Researcher: The target is a DNA-binding transcriptional regulator of the MarR family, from Pseudonocardiaceae, and the site is a mostly helical surface. The binder is a nanobody, numbered sequentially along its chain rather than by an antibody scheme.

Target sequence: MEGTSIVDVFDDLVRVQIVLWEAVDRRVRSDLGLPLGRIEALRATVRVPSCRVQDVATALHVTVGAASKLTDRLVAGGLVVREPHPDDRRSSVLVPTPDGRRTHERGEAVVADELRRHLGGDDVAFLTTGLAGLRARLAPS

Starting nanobody: QLQLVESGGGLVQAGGSMRLSCAASRNIPNYTMGWHRQAPGKQRELVAKIGIESAEYADSVKGRFTISRDNTKNTVYLQMNSLKVEDTAVYYCAATFYRTDETYWGQGTQVTVSS

The predicted pose of the binder on its target:
Amino acid sequence: MEGTSIVDVFDDLVRVQIVLWEAVDRRVRSDLGLPLGRIEALRATVRVPSCRVQDVATALHVTVGAASKLTDRLVAGGLVVREPHPDDRRSSVLVPTPDGRRTHERGEAVVADELRRHLGGDDVAFLTTGLAGLRARLAPS
Amino acid sequence: QLQLVESGGGLVQAGGSMRLSCAASRNIPNYTMGWHRQAPGKQRELVAKIGIESAEYADSVKGRFTISRDNTKNTVYLQMNSLKVEDTAVYYCAATFYRTDETYWGQGTQVTVSS
């Protein structure tokens, strides 16, 4: 711990996040046959009312183009349908199908189970406090 | 948008060695980097890929090719040894964003192995 620079801390944060993502992604692919990114996009369609592609992009912190490709995959897989927006018929909302909702529920369980294999209760408590403070400080004014 | 530029290709005799480089326009630790190749009349195939922790290789190149990355230079390398005529192809650098599986491609560099 002595001699650890703030730059080293940032590097560790980046590495840990990527390693955890990849571990969860492997498990989700194995159990559900889908990549984690698609499960996260599906989650956005369940959680965001009248969800549009832009909302998926915001939720995942990706470009609108990347979000559009993810949602195309969800539609092709029968997990989401596009419907006209009730207040703007030129735009579409992303609506989970019954299969999409079941897949979302199963995905939540698989992701949580895999994360518990890597994160103990003390780890979660530490991260909860630390990340809450950081998110608050980094939020747009 | 991530841009990838390959270099280092050319003509080499069978049994020789060559090193390909791929320069990325931004930091690459968030990407699985890879090399693919496409021989005339064949489909593009994975040659090697490298994530943050480990590398994987196609069976046809194991023991002969080594992929490496230098994140401080935003560069990925493919060291190709014991080259065979069958290795002749256009080699493409690829970067796959871990969160979306979206893949960005370079323009390719020709490798020609003569007997």

How do they meet?

Modeller: In the nanobody's CDR2, Ile52 and Glu53 lie against the target helix bearing Arg15, Ile18 and Val19. In CDR3, Tyr98 hydrogen-bonds to target Gln17 and Trp21, and the residues after it reach target Arg29, Leu60, Val62, Lys69 and Leu70. All structures and binding changes here are computed, not measured, and reflect how a structure prediction model rates each variant's interface.

Researcher: Each variant is made from the best design so far, the parent, and compared with it. Binder Glu102 forms a salt bridge with target Lys69. What does Glu102Trp do?

Modeller: The modelled interaction gets weaker. No reliable bound arrangement emerges, so the tryptophan's contacts are unknown. A neutral ring cannot replace a charge pair with lysine, which may be the cost.

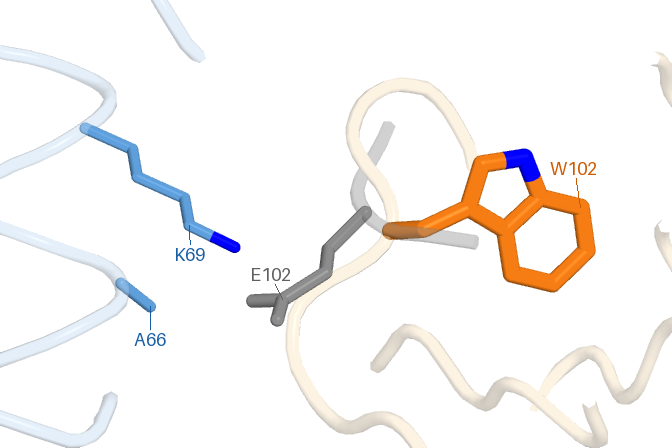
Glu102Trp beside target Ala66 and Lys69, with the old side chain in gray, the new one in orange and target residues in blue. Only one of the repeated predictions is pictured each time, with dashes for its possible hydrogen bonds; the description keeps to bonds found in a majority of the models.

Researcher: Phe97 in CDR3 only grazes target Val62. How does Phe97Leu fare?

Modeller: It comes out behind in the prediction, with the nanobody's placement uncertain. So faint a contact hardly explains that, though the ring might help support the shape of CDR3.

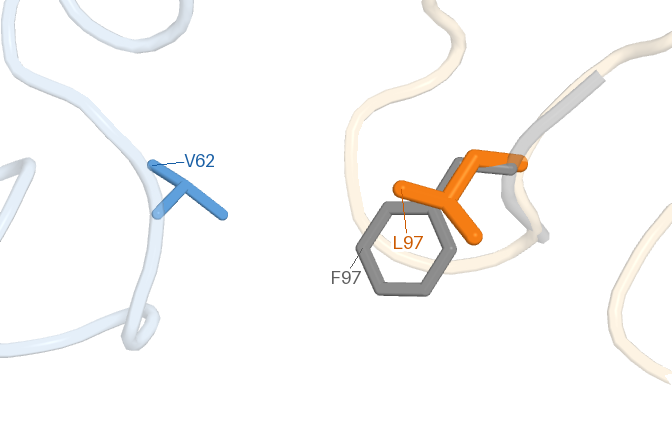
Phe97Leu, shown with target Val62.

Researcher: Binder Asp101 pairs its charge with target Arg29. What about Asp101Met?

Modeller: That mutation is expected to hurt. The complex is too uncertain to read new contacts from, but methionine is uncharged, so losing the salt bridge is a plausible cause.

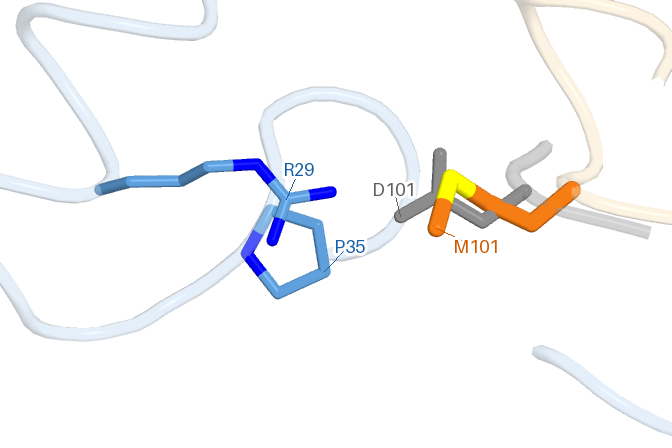
Asp101Met near target Arg29 and Pro35.

Researcher: In CDR2, Ile52 rests against target Arg15 and Ile18. What happens with Ile52Tyr?

Modeller: It is predicted to boost binding, and this variant becomes the parent. Tyr52 keeps those contacts, reaches target Val19 and makes a backbone hydrogen bond with Glu22. Elsewhere, binder Ser54 gains a hydrogen bond to target Arg26, and binder Asp101 meets target Pro35. The broad ring probably covers the helix face more fully.

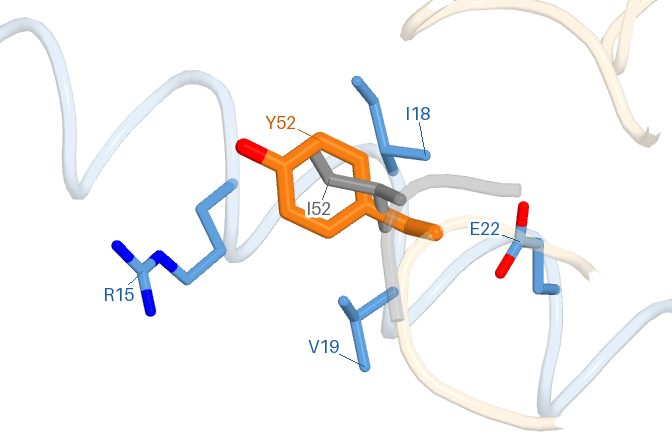
Ile52Tyr with target Arg15, Ile18, Val19 and Glu22.

Researcher: Ser54Arg replaces the serine that now hydrogen-bonds to target Arg26. How does it compare?

Modeller: It comes out ahead in the prediction, so Arg54 is carried forward with Tyr52. The new arginine lies against target Arg26, bringing like charges close. Arginines can stack their flat ends, and that packing may outweigh the repulsion, but the contacts alone don't settle why it is favored.

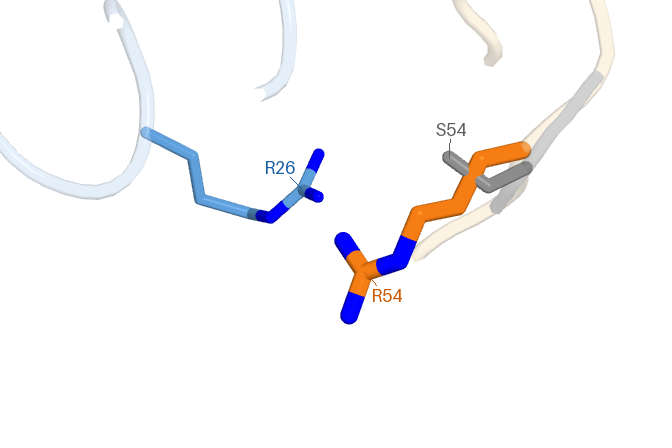
Ser54Arg alongside target Arg26.

Researcher: Thr100 in CDR3 touches target Val62 and Leu70. What is the prediction for Thr100Trp?

Modeller: The modelled interaction gets much weaker, and no dependable binding geometry is found. Those target neighbors are hydrophobic, but tryptophan is probably too large for the space beside them.

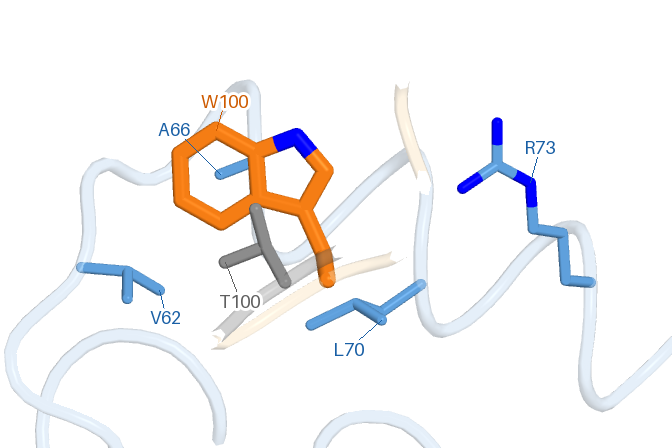
Thr100Trp with target Val62, Ala66, Leu70 and Arg73.

Researcher: Binder Asp101 now contacts target Pro35 as well as bridging to Arg29. And Asp101Trp?

Modeller: It falls far behind the parent in the prediction. Its contacts can't be assigned with confidence. The mutation removes the charge that suits Arg29 and adds considerable bulk, and both may contribute.

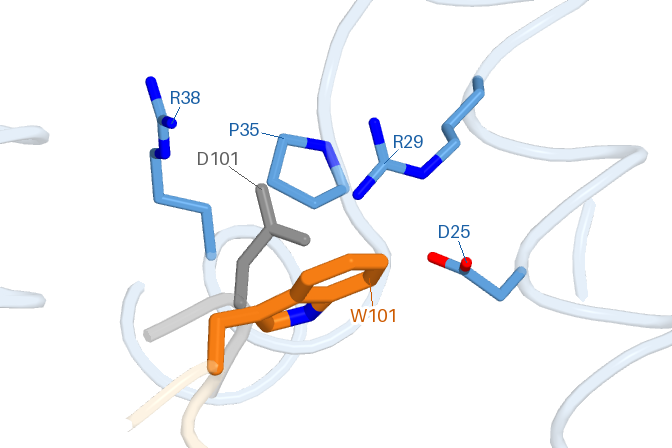
Asp101Trp with target Asp25, Arg29, Pro35 and Arg38.

Researcher: Glu53 in CDR2 makes a salt bridge with target Arg15 and leans on Val19. What does Glu53Leu do?

Modeller: It is predicted to diminish binding. Leucine retains the Val19 contact but loses the bridge, which is the likely cost. CDR3 changes too: Tyr98 leaves target Ile18, while Arg99 gains a salt bridge to target Glu40 and contact with Val62.

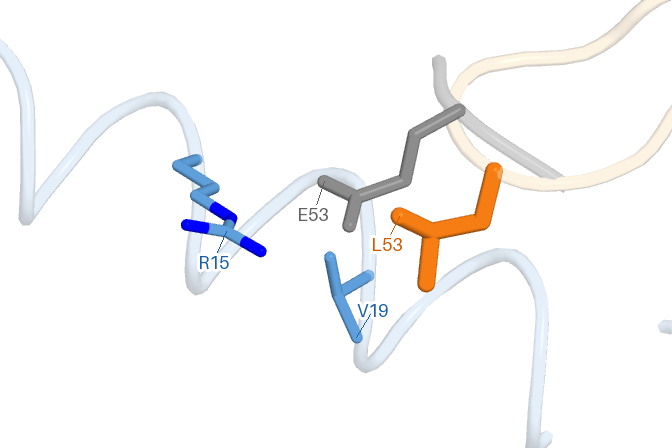
Glu53Leu beside target Arg15 and Val19.

Researcher: Thr100Ile swaps a branched polar side chain for a branched hydrophobic one, where the binder meets target Val62 and Leu70. Which way does it go?

Modeller: The modelled interaction weakens. Ile100 touches target Ala66 instead, and binder Tyr98 loses its hydrogen bonds to target Gln17 and Trp21 and its contact with Ile18. Binder Arg99 again picks up target Glu40 and Val62, and binder Asp101 bridges to target Arg38. Even a modest increase in size seems to shift the loop.

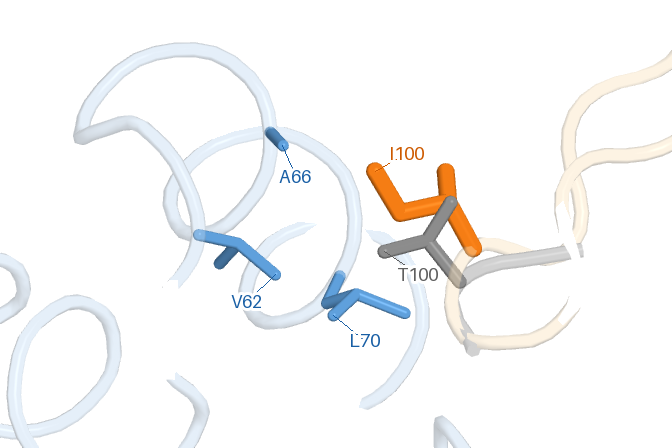
Thr100Ile with target Val62, Ala66 and Leu70.

Researcher: Asp101Leu puts a similarly shaped side chain where the aspartate meets target Arg29 and Pro35. What follows?

Modeller: That is expected to hurt binding. Leu101 still touches Pro35, but the salt bridge is gone, suggesting that shape cannot substitute for charge here. Binder Tyr98 also loses its contact with target Ile18 and its backbone hydrogen bond with Trp21, and added contacts from binder Arg99 and Thr100 don't compensate.

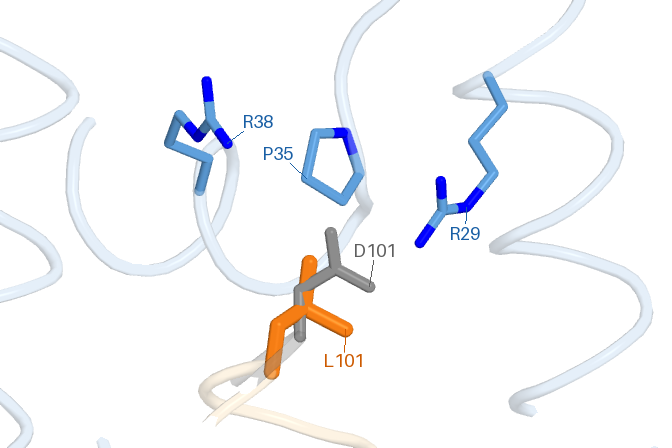
Asp101Leu near target Arg29, Pro35 and Arg38.

Researcher: What about Glu53Ile, at the glutamate that contacts target Arg15 and Val19?

Modeller: This variant trails the parent in the prediction. Like leucine, isoleucine keeps Val19 and gives up the bridge to Arg15, again pointing to the value of the acid. In CDR3, Arg99 gains target Glu40 and Val62, but Tyr98 loses its Gln17 hydrogen bond and Ile18 contact, and Thr100 leaves target Leu70.

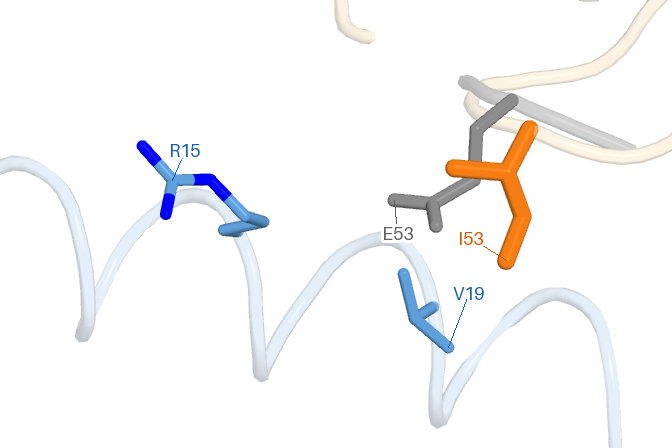
Glu53Ile beside target Arg15 and Val19.

Researcher: Thr100Gly removes the side chain that sits against target Val62 and Leu70. How does that fare?

Modeller: Predicted binding diminishes. Glycine makes no lasting contact with the target, and binder Asp101 trades target Arg29 for Arg38. Binder Tyr98 loses its Ile18 contact and backbone hydrogen bond with Trp21, while Arg99 gains the same partners as before. Threonine may be about the size needed to fill this spot and keep the loop in place.

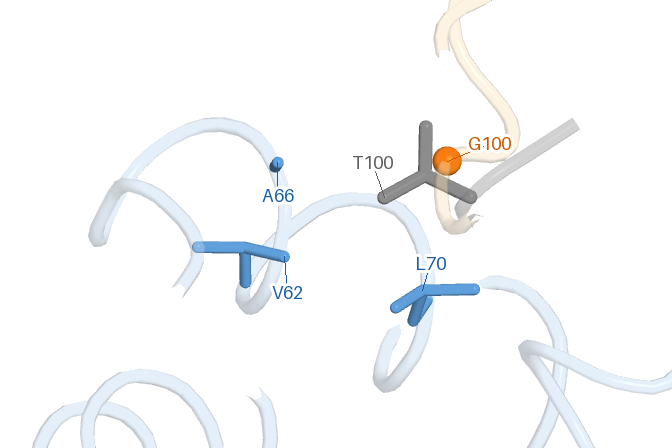
Thr100Gly with target Val62, Ala66 and Leu70.

Researcher: Asp101Thr keeps a small polar residue where the aspartate reaches target Arg29 and Pro35. What is the result?

Modeller: It comes out behind in the prediction. Thr101 has no consistent target partner. Binder Asn30 takes over from Tyr98 at target Ile18, Thr100 leaves target Leu70, and Arg99's extra contacts recur. Methionine, tryptophan, leucine and threonine all lack the negative charge, which is the simplest shared explanation.

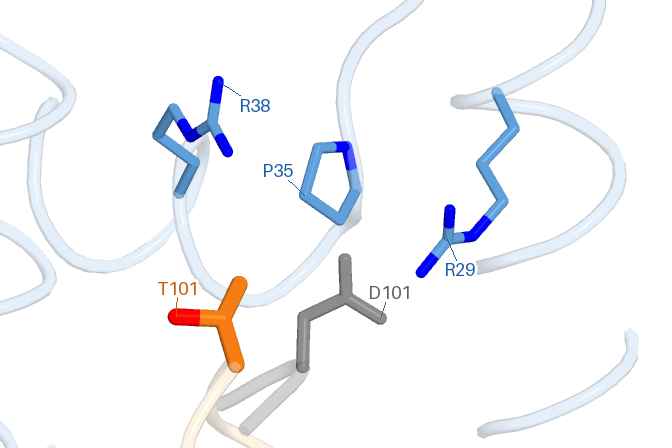
Asp101Thr near target Arg29, Pro35 and Arg38.

Researcher: In the parent, Arg99 lies against target Trp21 and hydrogen-bonds to the backbone of Leu60. What does Arg99Ile do?

Modeller: The modelled interaction gets stronger, and Ile99 joins Tyr52 and Arg54 in the parent. Isoleucine gives up the hydrogen bond and nestles among target Trp21, Leu60 and Val62, while binder Thr100 loses its Val62 contact. This patch is hydrophobic, so a compact nonpolar side chain probably suits it better than a long charged one.

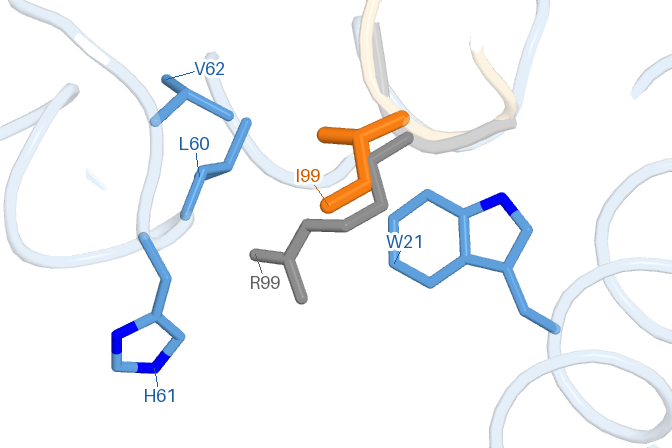
Arg99Ile with target Trp21, Leu60, His61 and Val62.

Researcher: With Ile99 against target Trp21, Leu60 and Val62, how does Ile99Phe compare?

Modeller: It is predicted to diminish binding sharply. Phenylalanine keeps those partners and adds target Leu70, while binder Thr100 gains target Ala66 and binder Tyr98 loses its packing against Gln17. The contacts don't explain so large a drop. The ring may fit awkwardly, since touching more residues need not mean fitting them better.

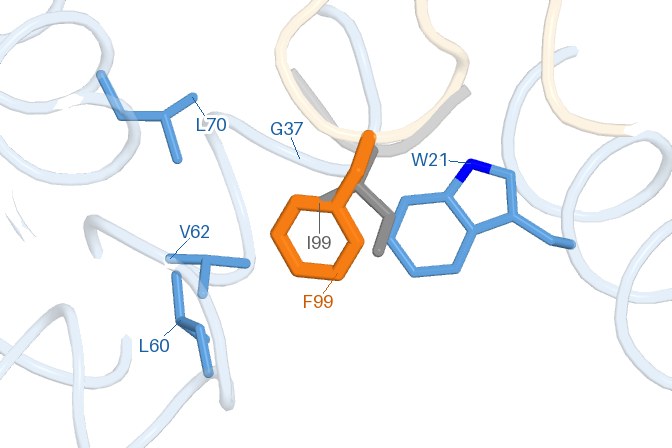
Ile99Phe with target Trp21, Gly37, Leu60, Val62 and Leu70.

Researcher: Ile99Leu keeps the size but moves the branch, at that same patch of Trp21, Leu60 and Val62. What is expected?

Modeller: It is expected to hurt. Leu99 holds on to Trp21 and Val62 but misses Leu60. Binder Tyr98 loses target Gln17 altogether, along with its backbone hydrogen bond to Trp21, though binder Thr100 and Glu102 add packing against target Ala66 and Lys69, respectively. Isoleucine's branch near the backbone may fit the patch while leaving Tyr98 well placed.

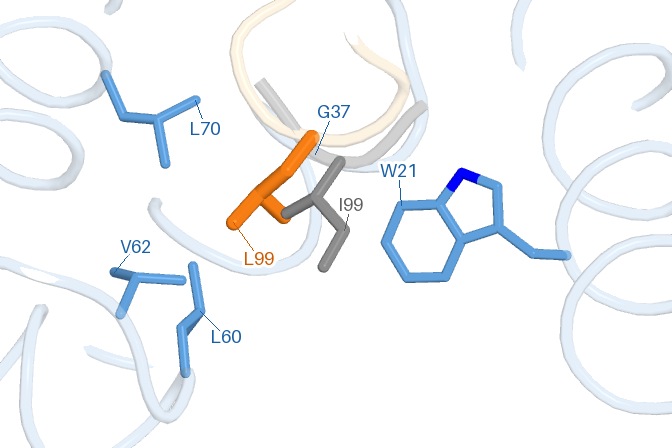
Ile99Leu with target Trp21, Gly37, Leu60, Val62 and Leu70.

Researcher: Binder Tyr52 covers target Arg15, Ile18 and Val19, with a backbone hydrogen bond to Glu22. What about Tyr52Lys?

Modeller: The modelled interaction becomes far weaker. Lysine preserves the hydrogen bond and the contacts with Ile18 and Val19, but loses Arg15. A flexible positive side chain is probably a poor substitute for a ring beside that arginine.

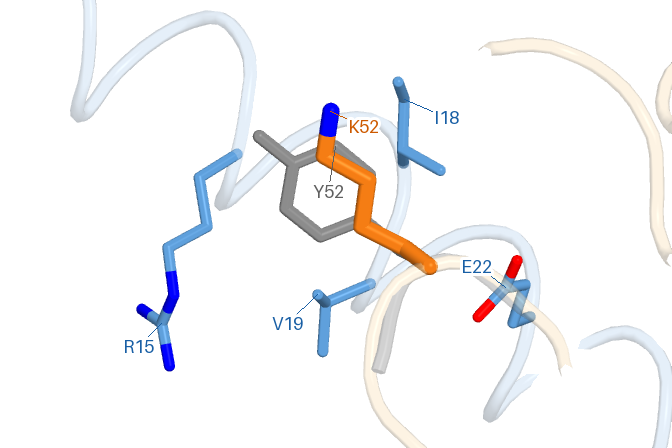
Tyr52Lys with target Arg15, Ile18, Val19 and Glu22.

Researcher: Binder Arg54 sits against target Arg26, and Arg54Gly removes both the packing and the like charge. How does that balance out?

Modeller: It lands far behind in the prediction. Gly54 has no stable contact with the target, binder Glu53 switches its salt bridge from target Arg15 to Arg26, and binder Tyr52 loses its backbone hydrogen bond with Glu22. Arg54 may therefore help position CDR2 as well as supplying contact itself.

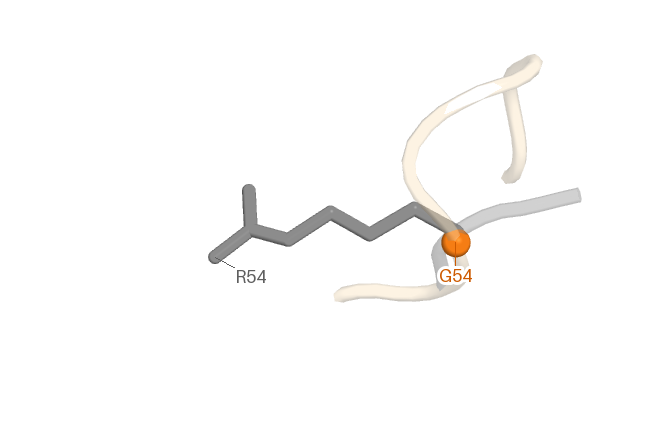
Arg54Gly, with the parent superimposed on the variant's pose and no target residue near enough to be drawn.

Researcher: Which design ranks highest overall?

Modeller: The one carrying Ile52Tyr, Ser54Arg and Arg99Ile. It comes out far ahead of the starting nanobody in the prediction, with moderate confidence in its modelled interface.

Its sequence is: QLQLVESGGGLVQAGGSMRLSCAASRNIPNYTMGWHRQAPGKQRELVAKIGYERAEYADSVKGRFTISRDNTKNTVYLQMNSLKVEDTAVYYCAATFYITDETYWGQGTQVTVSS

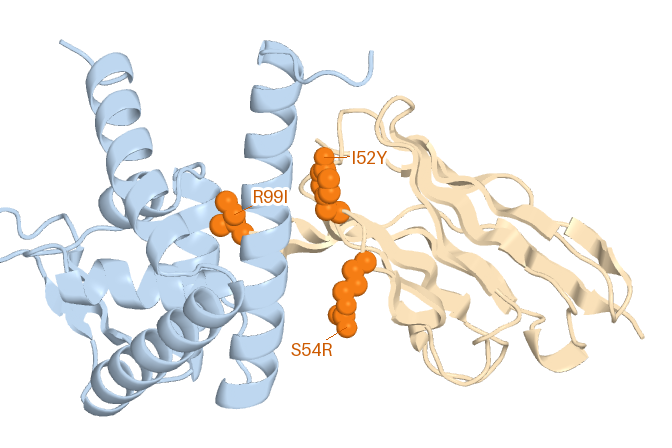
The whole final complex, with the target in pale blue, the binder in pale orange and the side chains that differ from the start as orange spheres.

Researcher: What does this target want from a binder?

Modeller: The predictions favor closely fitted packing flanked by acidic residues. In CDR2, that means an aromatic tyrosine at 52 over target Arg15, Ile18 and Val19, and arginine at 54 against target Arg26, despite the like charge. In CDR3, they favor isoleucine at 99 on target Trp21, Leu60 and Val62, a small threonine at 100 by target Leu70, and phenylalanine over leucine at 97. Binder Tyr98 engages target Gln17 and Trp21, though no variant tests it directly. Around these, binder Glu53, Asp101 and Glu102 pair with target Arg15, Arg29 and Lys69, respectively.

The predictions disfavor trading those acids for the neutral residues tried, putting lysine at 52, or cutting 54 or 100 back to glycine. They also disfavor larger side chains at 100, and leucine or phenylalanine in place of Ile99, where shape appears to matter as well as hydrophobicity.